# Antibody Fv design against a Neorhizobium GAF domain-containing protein

The surface that this antibody Fv covered on its target, a GAF domain-containing protein from Neorhizobium, was built mostly of helices and an acidic loop. It mixed exposed carboxylates with leucines and a few basic and aromatic side chains.

Target sequence: MMDKRLIERELLLSALDEDAVLSAAENLLEKTGADVNEVLAFACRLAEDGFLEFYKYADDQAPVVIGPEEILTEIRDEPYGVFLQQTDATAGRLAILSQDGDGPVSA

Starting Fv: VH: QVQLQESGPGLVKPSQTLSLTCTVSGYSGYGRLDINWIRQHPGKGLEWIGYIDYDGITNYNPSLKSRVTISRDTSKNQFSLKLSSVTAADTAVYYCARFRERKAYWGQGTLVTVSS VL: DVVMTQSPLSLPVTLGQPASISCRSSQSLVRSSGRRFLEWFQQRPGQSPRLLIYGGSGRASGVPDRFSGSGSGTDFTLKISRVEAEDVGVYYCYQSKEFPYTFGQGTKLEIK

A model of the two together, with the target as the first chain:
Amino acid sequence: MMDKRLIERELLLSALDEDAVLSAAENLLEKTGADVNEVLAFACRLAEDGFLEFYKYADDQAPVVIGPEEILTEIRDEPYGVFLQQTDATAGRLAILSQDGDGPVSA
Amino acid sequence: QVQLQESGPGLVKPSQTLSLTCTVSGYSGYGRLDINWIRQHPGKGLEWIGYIDYDGITNYNPSLKSRVTISRDTSKNQFSLKLSSVTAADTAVYYCARFRERKAYWGQGTLVTVSS
Amino acid sequence: DVVMTQSPLSLPVTLGQPASISCRSSQSLVRSSGRRFLEWFQQRPGQSPRLLIYGGSGRASGVPDRFSGSGSGTDFTLKISRVEAEDVGVYYCYQSKEFPYTFGQGTKLEIK
């Protein structure tokens, strides 16, 4: 695990962007060397703590929120079909990470 | 909703610099803005010019690299394209665009004609 | 540069019939992860392009299910199961795996 604060910040930004969670993990692997499965597990912990959510499209009509326990199965079935999104807590969590003065690595 | 709009002079004389602005509206300060510039010659296909990522890092099409500069002004949510030493071959509709997974945002396009 | 080659370049179709457009790339558009860096755009007459398919097969937001994408490696296909009048326009494939990013030449779909 290279840098948990950088990984957390990038996952929260990806939730604001509504990136596919696997895409976010792969980008972090390329940028930092962080293991994809460890990043996915970290995203799941952030979701359990309410700082981001996962969703998919059923029938490409409406989003369906899915739980952290479902994402590995869903990614196996459709690797880039599970998306991140923000919660009411996402922006506040990002602000806390910036206030601690640890210099997150710029992309 | 995020929207992009191109602006700039529609007519540029040969050897001058083409200068366009992409204005992003509906952006609340959330997320990361990466902007592509793409052009389409009259009656022809699309050509990628280059892009600027949210950290300000640029990549340019090698065919244009010596003449192109892409920059941003984050205080105004504006992005700039400059193409120097233009010729008639640079006549095209110019687009700014943002691509994110299942979403793509294109400006309406602006025609730039290079003529004496 | 990655060369993107579309076939056919002109596609007249009868309303209600299927249509199929091929895109071939000079290099693989798939990274070792399995992620495909191939998009399909539609440009209706007089309009800006719009995204139809991302990542080779994912339908973009608001795109009807009669559009589907498939393929991997260097060969990709866009299919329209039943062509409607609003589908008239030019279709482009686009790769974002290697700089410079490149488009295919376009396929003009017309109603017979």

All structures and binding effects here were computed rather than measured, and the predictions may be mistaken. Numbering is sequential along each chain, not by an antibody scheme. Binder residues are marked VH or VL, and residues with neither mark belong to the target. Each mutant was made from, and compared with, the best design so far, called the parent.

The starting interface was rich in arginine. VH Arg32 formed salt bridges with target Glu10, Asp17 and Asp19, VH Arg98 with Asp17, and VH Arg100 with both aspartates. VH Arg102 lay against Tyr57 and Phe83, VL Arg31 paired with Glu30, and VL Arg35 met Ser23 and Tyr80.

## Mutants

1. VH Y54L, in CDR-H2, ranked worse than the starting design. The tyrosine had hydrogen-bonded to target Lys31, whereas leucine, which has no polar group, only grazed Glu10. The pose shifted, and VH Arg32 lost its bonds to Ser14 and Asp19. New contacts, including VH Tyr27 against Leu16, apparently did not make up for this.

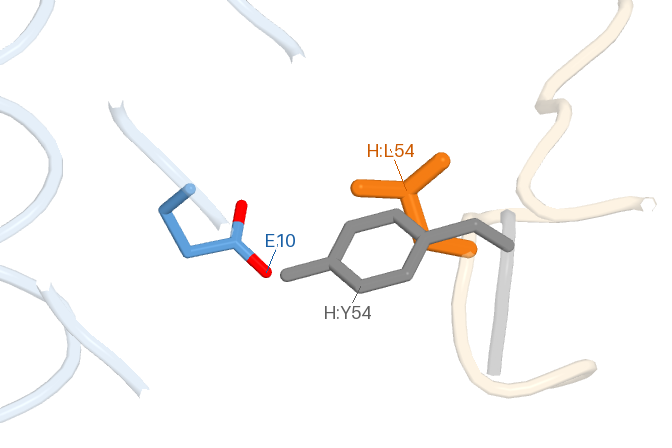
VH Y54L near target Glu10, with the old binder laid onto the new pose; in close-ups the old side chain is gray, the new one orange and target residues blue. Only one of the repeated predictions is pictured each time, with dashes for its possible hydrogen bonds; the text goes by what most predictions agree on, which may be fewer bonds.

2. VH G31V + E101F gave a large predicted loss. VH Gly31 in CDR-H1 had made no steady contact, while VH Glu101 in CDR-H3 had hydrogen-bonded to target Ser23 and rested against Asp19 despite their like charges. The mutant could not be placed reliably on the target. A phenyl ring may have suited that polar spot poorly, but the two swaps were not separated.

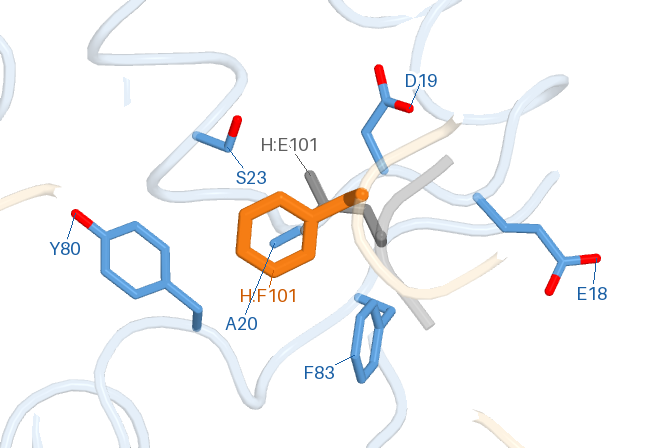
VH E101F with target Glu18, Asp19, Ala20, Ser23, Tyr80 and Phe83.

3. VH Y30R left the ranking about where it was. The CDR-H1 tyrosine had only brushed target Leu16 and Ala91. Arginine lay against Leu16, and VH Glu101 picked up a contact with Ala20. Putting a charge beside a nonpolar patch may have offset the added packing, and the swap was not kept.

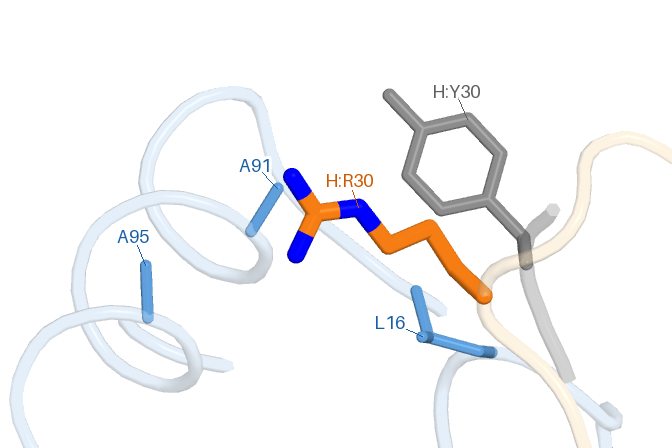
VH Y30R with target Leu16, Ala91 and Ala95.

4. VH K103T, in CDR-H3, made no appreciable predicted difference and was dropped. The lysine had been in marginal contact with target Glu18, and the shorter threonine had no steady partner. VH Glu101 again gained Ala20. The lysine's charge seemed to contribute little in this parent.

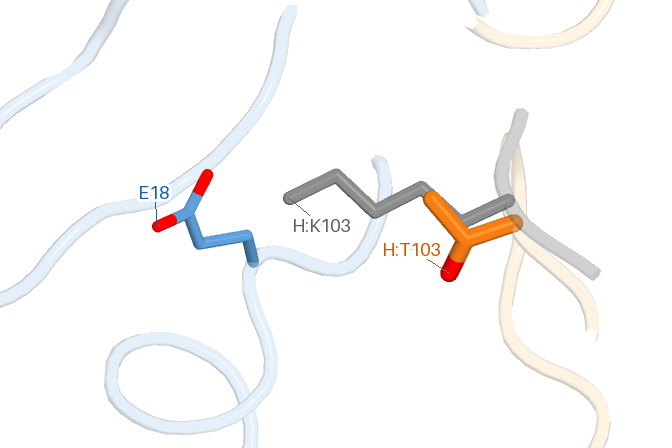
VH K103T beside target Glu18.

5. With VL R59Y, in CDR-L2, the Fv ranked about level with the parent, which stayed in place. The arginine had no lasting contact, and tyrosine only just reached target Gln61. The position was probably too peripheral to matter much.

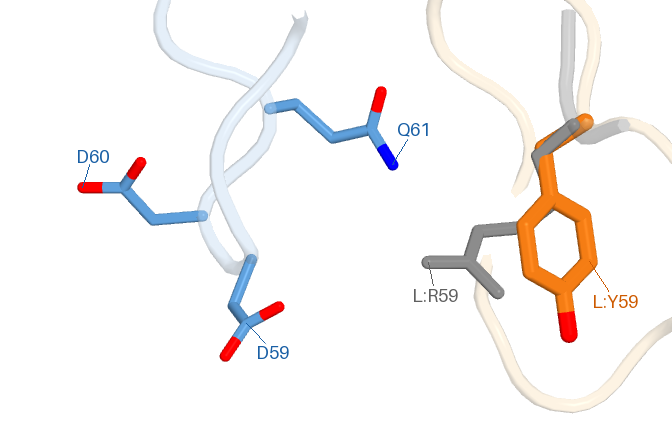
VL R59Y with target Asp59, Asp60 and Gln61.

6. VH E101P made the Fv far less likely to bind, by the model. No dependable pose emerged. Proline could not supply the glutamate's hydrogen bond to target Ser23, and it also restricts the backbone, so either effect could have unsettled CDR-H3. Removing the like charge next to Asp19 evidently did not compensate.

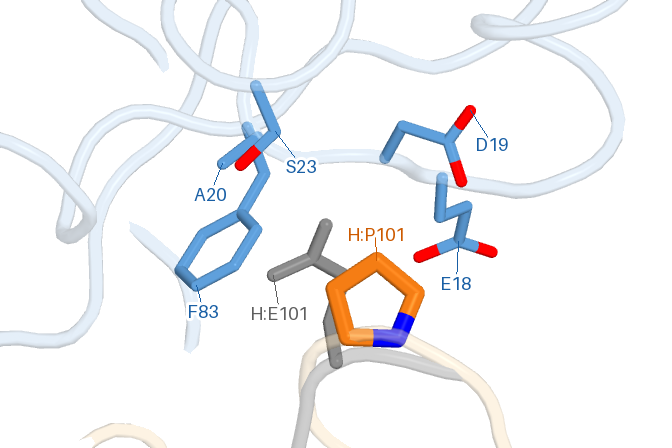
VH E101P, laid onto the earlier design's pose, with target Glu18, Asp19, Ala20, Ser23 and Phe83.

7. VH Y54W was neutral in the ranking and was not carried forward. Tryptophan gave up the hydrogen bond to target Lys31 and found no steady replacement. Elsewhere, VL Tyr54 settled against Phe83 and the backbone of VL Val63 bonded to Gln61. Unlike mutant 1, this suggested that the bond to Lys31 could be spared or offset.

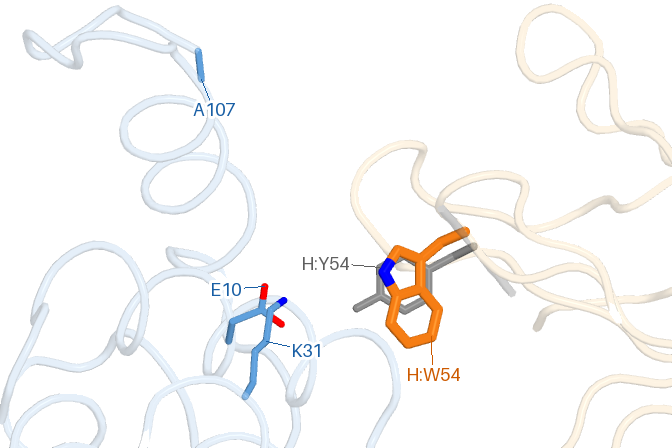
VH Y54W with target Glu10, Lys31 and Ala107.

8. VH Y30V + Y54D brought a predicted gain and became the parent. VH Val30 packed against target Val105, a nonpolar pairing in place of the tyrosine's glancing contacts. VH Asp54 lost the bond to Lys31 and had no steady partner. Further off, VH Arg102 gained a salt bridge to Glu18, VH Glu101 met Ala20, and VL Arg35 traded its hydrogen bond to Ser23 for packing. Neither swap was tested alone, so the gain belonged to the pair.

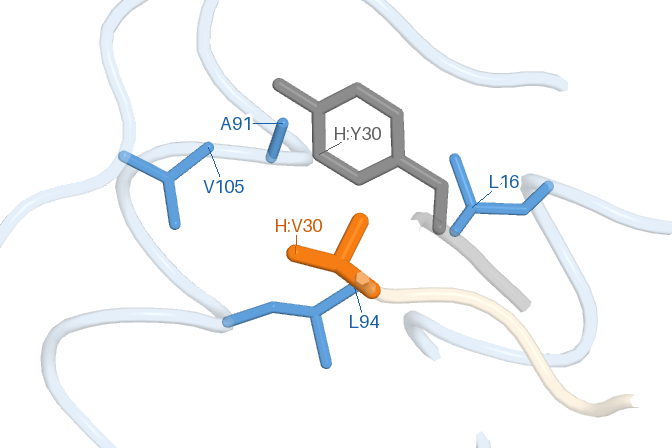
VH Y30V with target Leu16, Ala91, Leu94 and Val105, the old binder laid onto the new pose.

9. VH V30T + G31Q ranked worse than the new parent. Threonine, similar to valine in shape but polar, lost target Val105 and only skimmed Leu13. Glutamine packed against Leu16, which the glycine had scarcely reached. The contacts of VH Glu101 with Ala20 and VL Arg35 with Ser23 also disappeared. Added polarity beside the leucines was one possible cause.

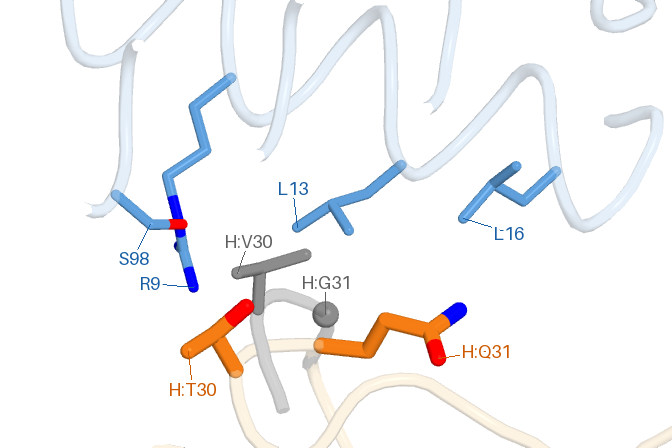
VH V30T + G31Q with target Arg9, Leu13, Leu16 and Ser98, the old binder laid onto the new pose.

10. For VH V30L + G31S, the result was a predicted loss. Leucine rested on target Leu94 instead of Val105, and serine made only slight contact with Leu13. Since nonpolar packing was retained, the contacts did not clearly explain the result. Every mutant that replaced VH Gly31 had ranked worse, hinting that the loop favored glycine's flexibility, though each had carried a second swap.

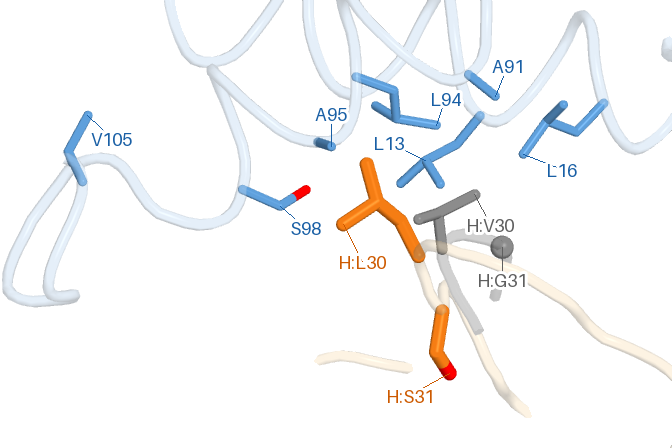
VH V30L + G31S among target residues including Leu13, Leu16, Leu94 and Val105.

11. VL S33W, in CDR-L1, made binding more likely, by the model, and was kept. In the parent, the serine had hardly reached target Glu26 and Tyr80. Tryptophan lay across Glu26 and Glu30 and hydrogen-bonded to Glu26, so its broad ring probably covered helix surface that serine had left open. VL Arg35 gained a salt bridge to Glu26 and a hydrogen bond to Ser23, while VH Arg102 exchanged its bonds to Glu18 and Tyr55 for one to Gln61.

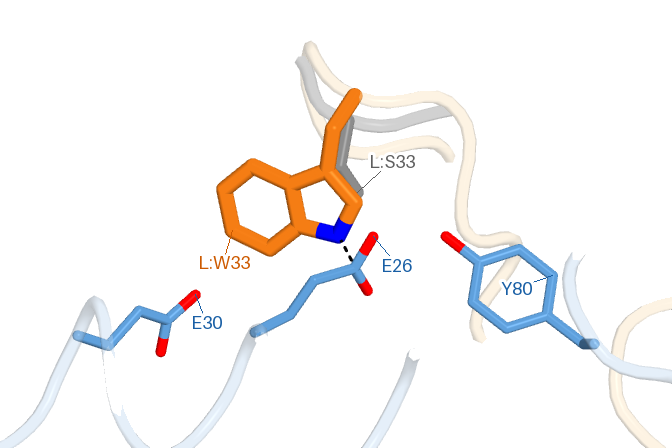
VL S33W with target Glu26, Glu30 and Tyr80.

12. VH R32F, in CDR-H1, ranked better and became the next parent. It surrendered salt bridges to target Glu10, Asp17 and Asp19, a hydrogen bond to Ser14 and packing with Leu13. In a shifted pose, phenylalanine lay against Arg9 and Ser98. VH Val30 reached Leu94, and VH Asp54 formed a salt bridge with Lys31, although it also neared the like charge of Glu10. CDR-H3 lost contacts with Ala20, Tyr57 and Gln61. The new fit of CDR-H1 and CDR-H2 apparently outweighed a charge network that had looked important.

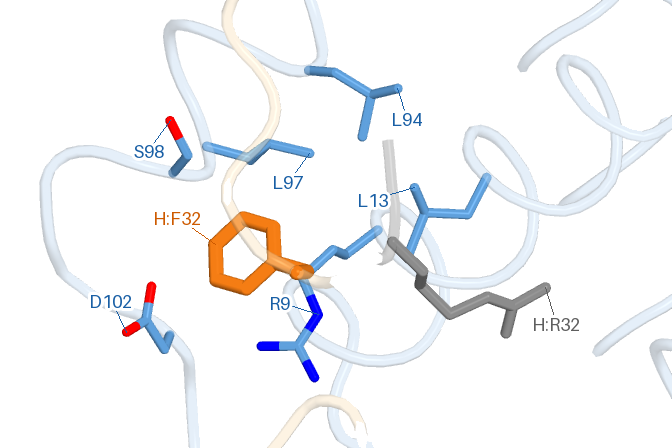
VH R32F with target Arg9, Leu13, Leu94, Leu97, Ser98 and Asp102, the old binder laid onto the new pose.

13. VH L33Y + R100N ranked far worse. VH Leu33 in CDR-H1 had made no steady target contact, whereas VH Arg100 in CDR-H3 had paired with Asp17 and Asp19. The model found no convincing placement for the mutant. Asparagine may have fitted the acidic loop poorly, or the larger tyrosine may have disturbed the binder's own loops.

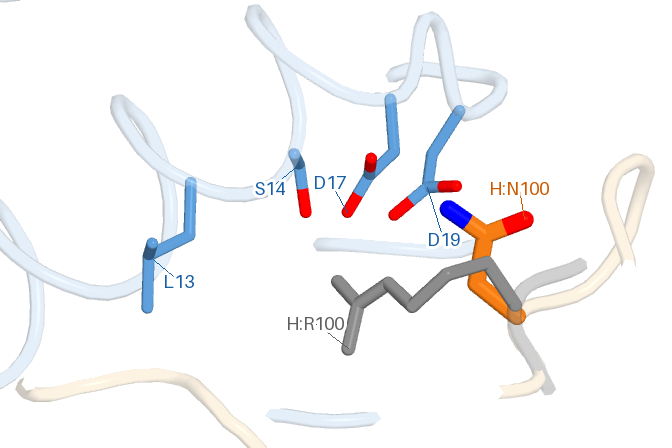
VH R100N, laid onto the earlier design's pose, with target Leu13, Ser14, Asp17 and Asp19.

14. VH R100P + VL W33Y produced a predicted gain, and both swaps were carried forward. Proline stayed against target Asp17 without the arginine's salt bridges. Tyrosine lost the tryptophan's hydrogen bond to Glu26, but lay on Glu26 and Glu30 and bonded to Tyr80 through its backbone. Proline may have held CDR-H3 in a suitable shape, although neither swap could be credited alone. A positive charge at VH 100 was dispensable here, so its removal was unlikely to be the whole explanation for mutant 13.

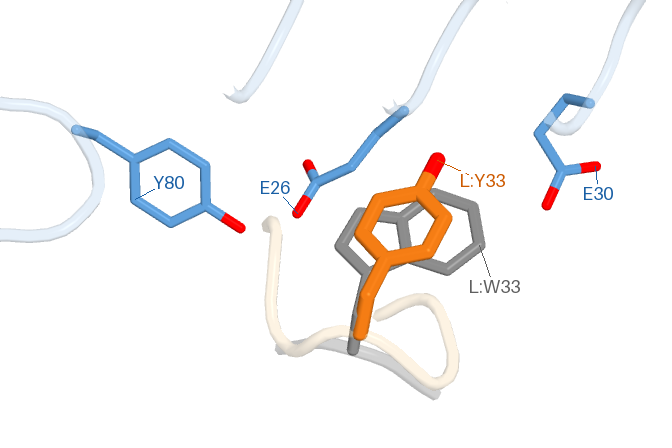
VL W33Y with target Glu26, Glu30 and Tyr80.

15. VH R102F + VL Y33W was much less likely to bind than the parent, by the model. VH Arg102 had hydrogen-bonded to the backbone of target Glu18 and leaned on Phe83, while VL Tyr33 had covered Glu26 and Glu30. The new pose was too uncertain to read. Because tryptophan at VL 33 had served in earlier parents, suspicion fell mainly on the phenylalanine, whose side chain cannot donate that hydrogen bond.

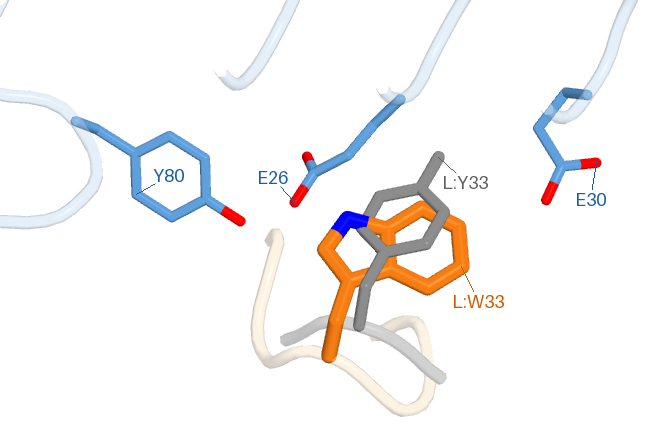
VL Y33W, laid onto the earlier design's pose, with target Glu26, Glu30 and Tyr80.

16. VL Y33F ranked much the same as the parent, so tyrosine stayed. Phenylalanine preserved the packing on target Glu26 and Glu30 and the backbone bond to Tyr80, and added Leu29. Elsewhere, VH Asp55 lost a salt bridge to Lys31. The ring appeared to matter more than its hydroxyl.

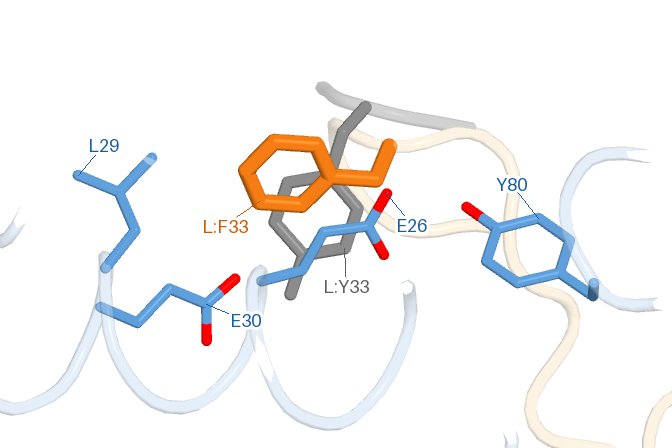
VL Y33F with target Glu26, Leu29, Glu30 and Tyr80.

17. VH D54Y + R102I led to a large predicted loss. No trustworthy pose was obtained. In the parent, VH Asp54 had formed salt bridges with target Arg9 and Lys31, which tyrosine could not reproduce. Isoleucine likewise lacked the reach and polar tip that VH Arg102 had used at Phe83 and Glu18. Either swap could have been responsible, though replacement of that arginine was shared with mutant 15.

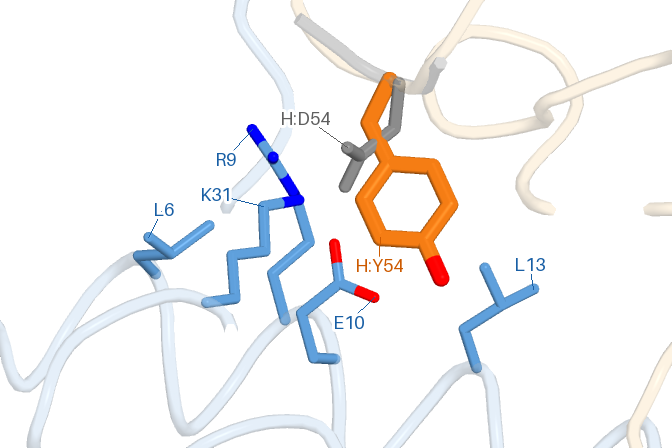
VH D54Y, laid onto the earlier design's pose, with target Leu6, Arg9, Glu10, Leu13 and Lys31.

## Final design

The best design was mutant 14, which differed from the start by VH Y30V + R32F + Y54D + R100P and VL S33Y. It ranked far better than the starting Fv, and its interface was predicted with confidence.

Final Fv: VH: QVQLQESGPGLVKPSQTLSLTCTVSGYSGVGFLDINWIRQHPGKGLEWIGYIDDDGITNYNPSLKSRVTISRDTSKNQFSLKLSSVTAADTAVYYCARFPERKAYWGQGTLVTVSS VL: DVVMTQSPLSLPVTLGQPASISCRSSQSLVRSYGRRFLEWFQQRPGQSPRLLIYGGSGRASGVPDRFSGSGSGTDFTLKISRVEAEDVGVYYCYQSKEFPYTFGQGTKLEIK

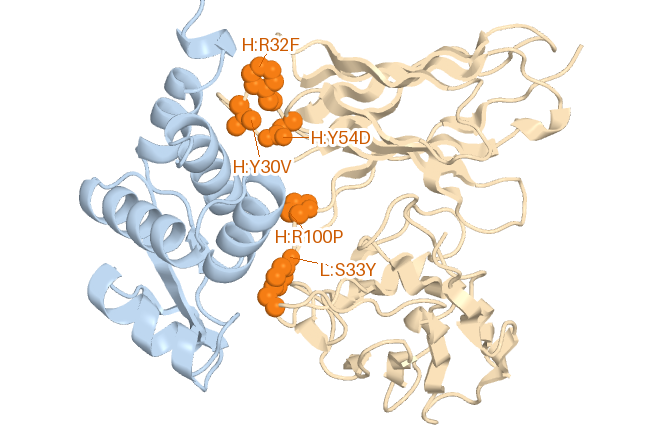
The whole final complex, with the target pale blue, the binder pale orange and the side chains that differ from the start as orange spheres.

## What the predictions favored

Over the target's leucine-rich helical patch, the predictions favored nonpolar and aromatic side chains in CDR-H1. VH Tyr27 covered Leu13 and Leu16 and bonded to Asp17, VH Val30 met Leu13 and Leu94, and VH Phe32, preferred to arginine, lay on Ser98. Nearby, acidic VH Asp54 and VH Asp55 paired with Arg9 and Lys31.

Along the acidic loop, the favored CDR-H3 was mostly charged. VH Arg98 paired with Asp17, VH Glu101 bonded to Ser23 and the Ala20 backbone, and VH Arg102 spanned the Glu18 backbone and Phe83. VH Lys103 paired with Glu18, although it had been replaceable in the starting design. Proline was accepted at VH 100 but not at VH 101.

On the light chain, the model preferred an aromatic ring at VL 33 over Glu26 and Glu30, with tyrosine and phenylalanine about equal. VL Arg31 and VL Arg35 flanked it with salt bridges to those glutamates.

The predictions argued against leucine at VH 54 in the starting design and, more strongly, against nonpolar replacements for VH Glu101 and VH Arg102. They also suggested leaving VH Gly31 and VH Leu33 alone, though for these two and for VH Arg102 the evidence came only from paired swaps.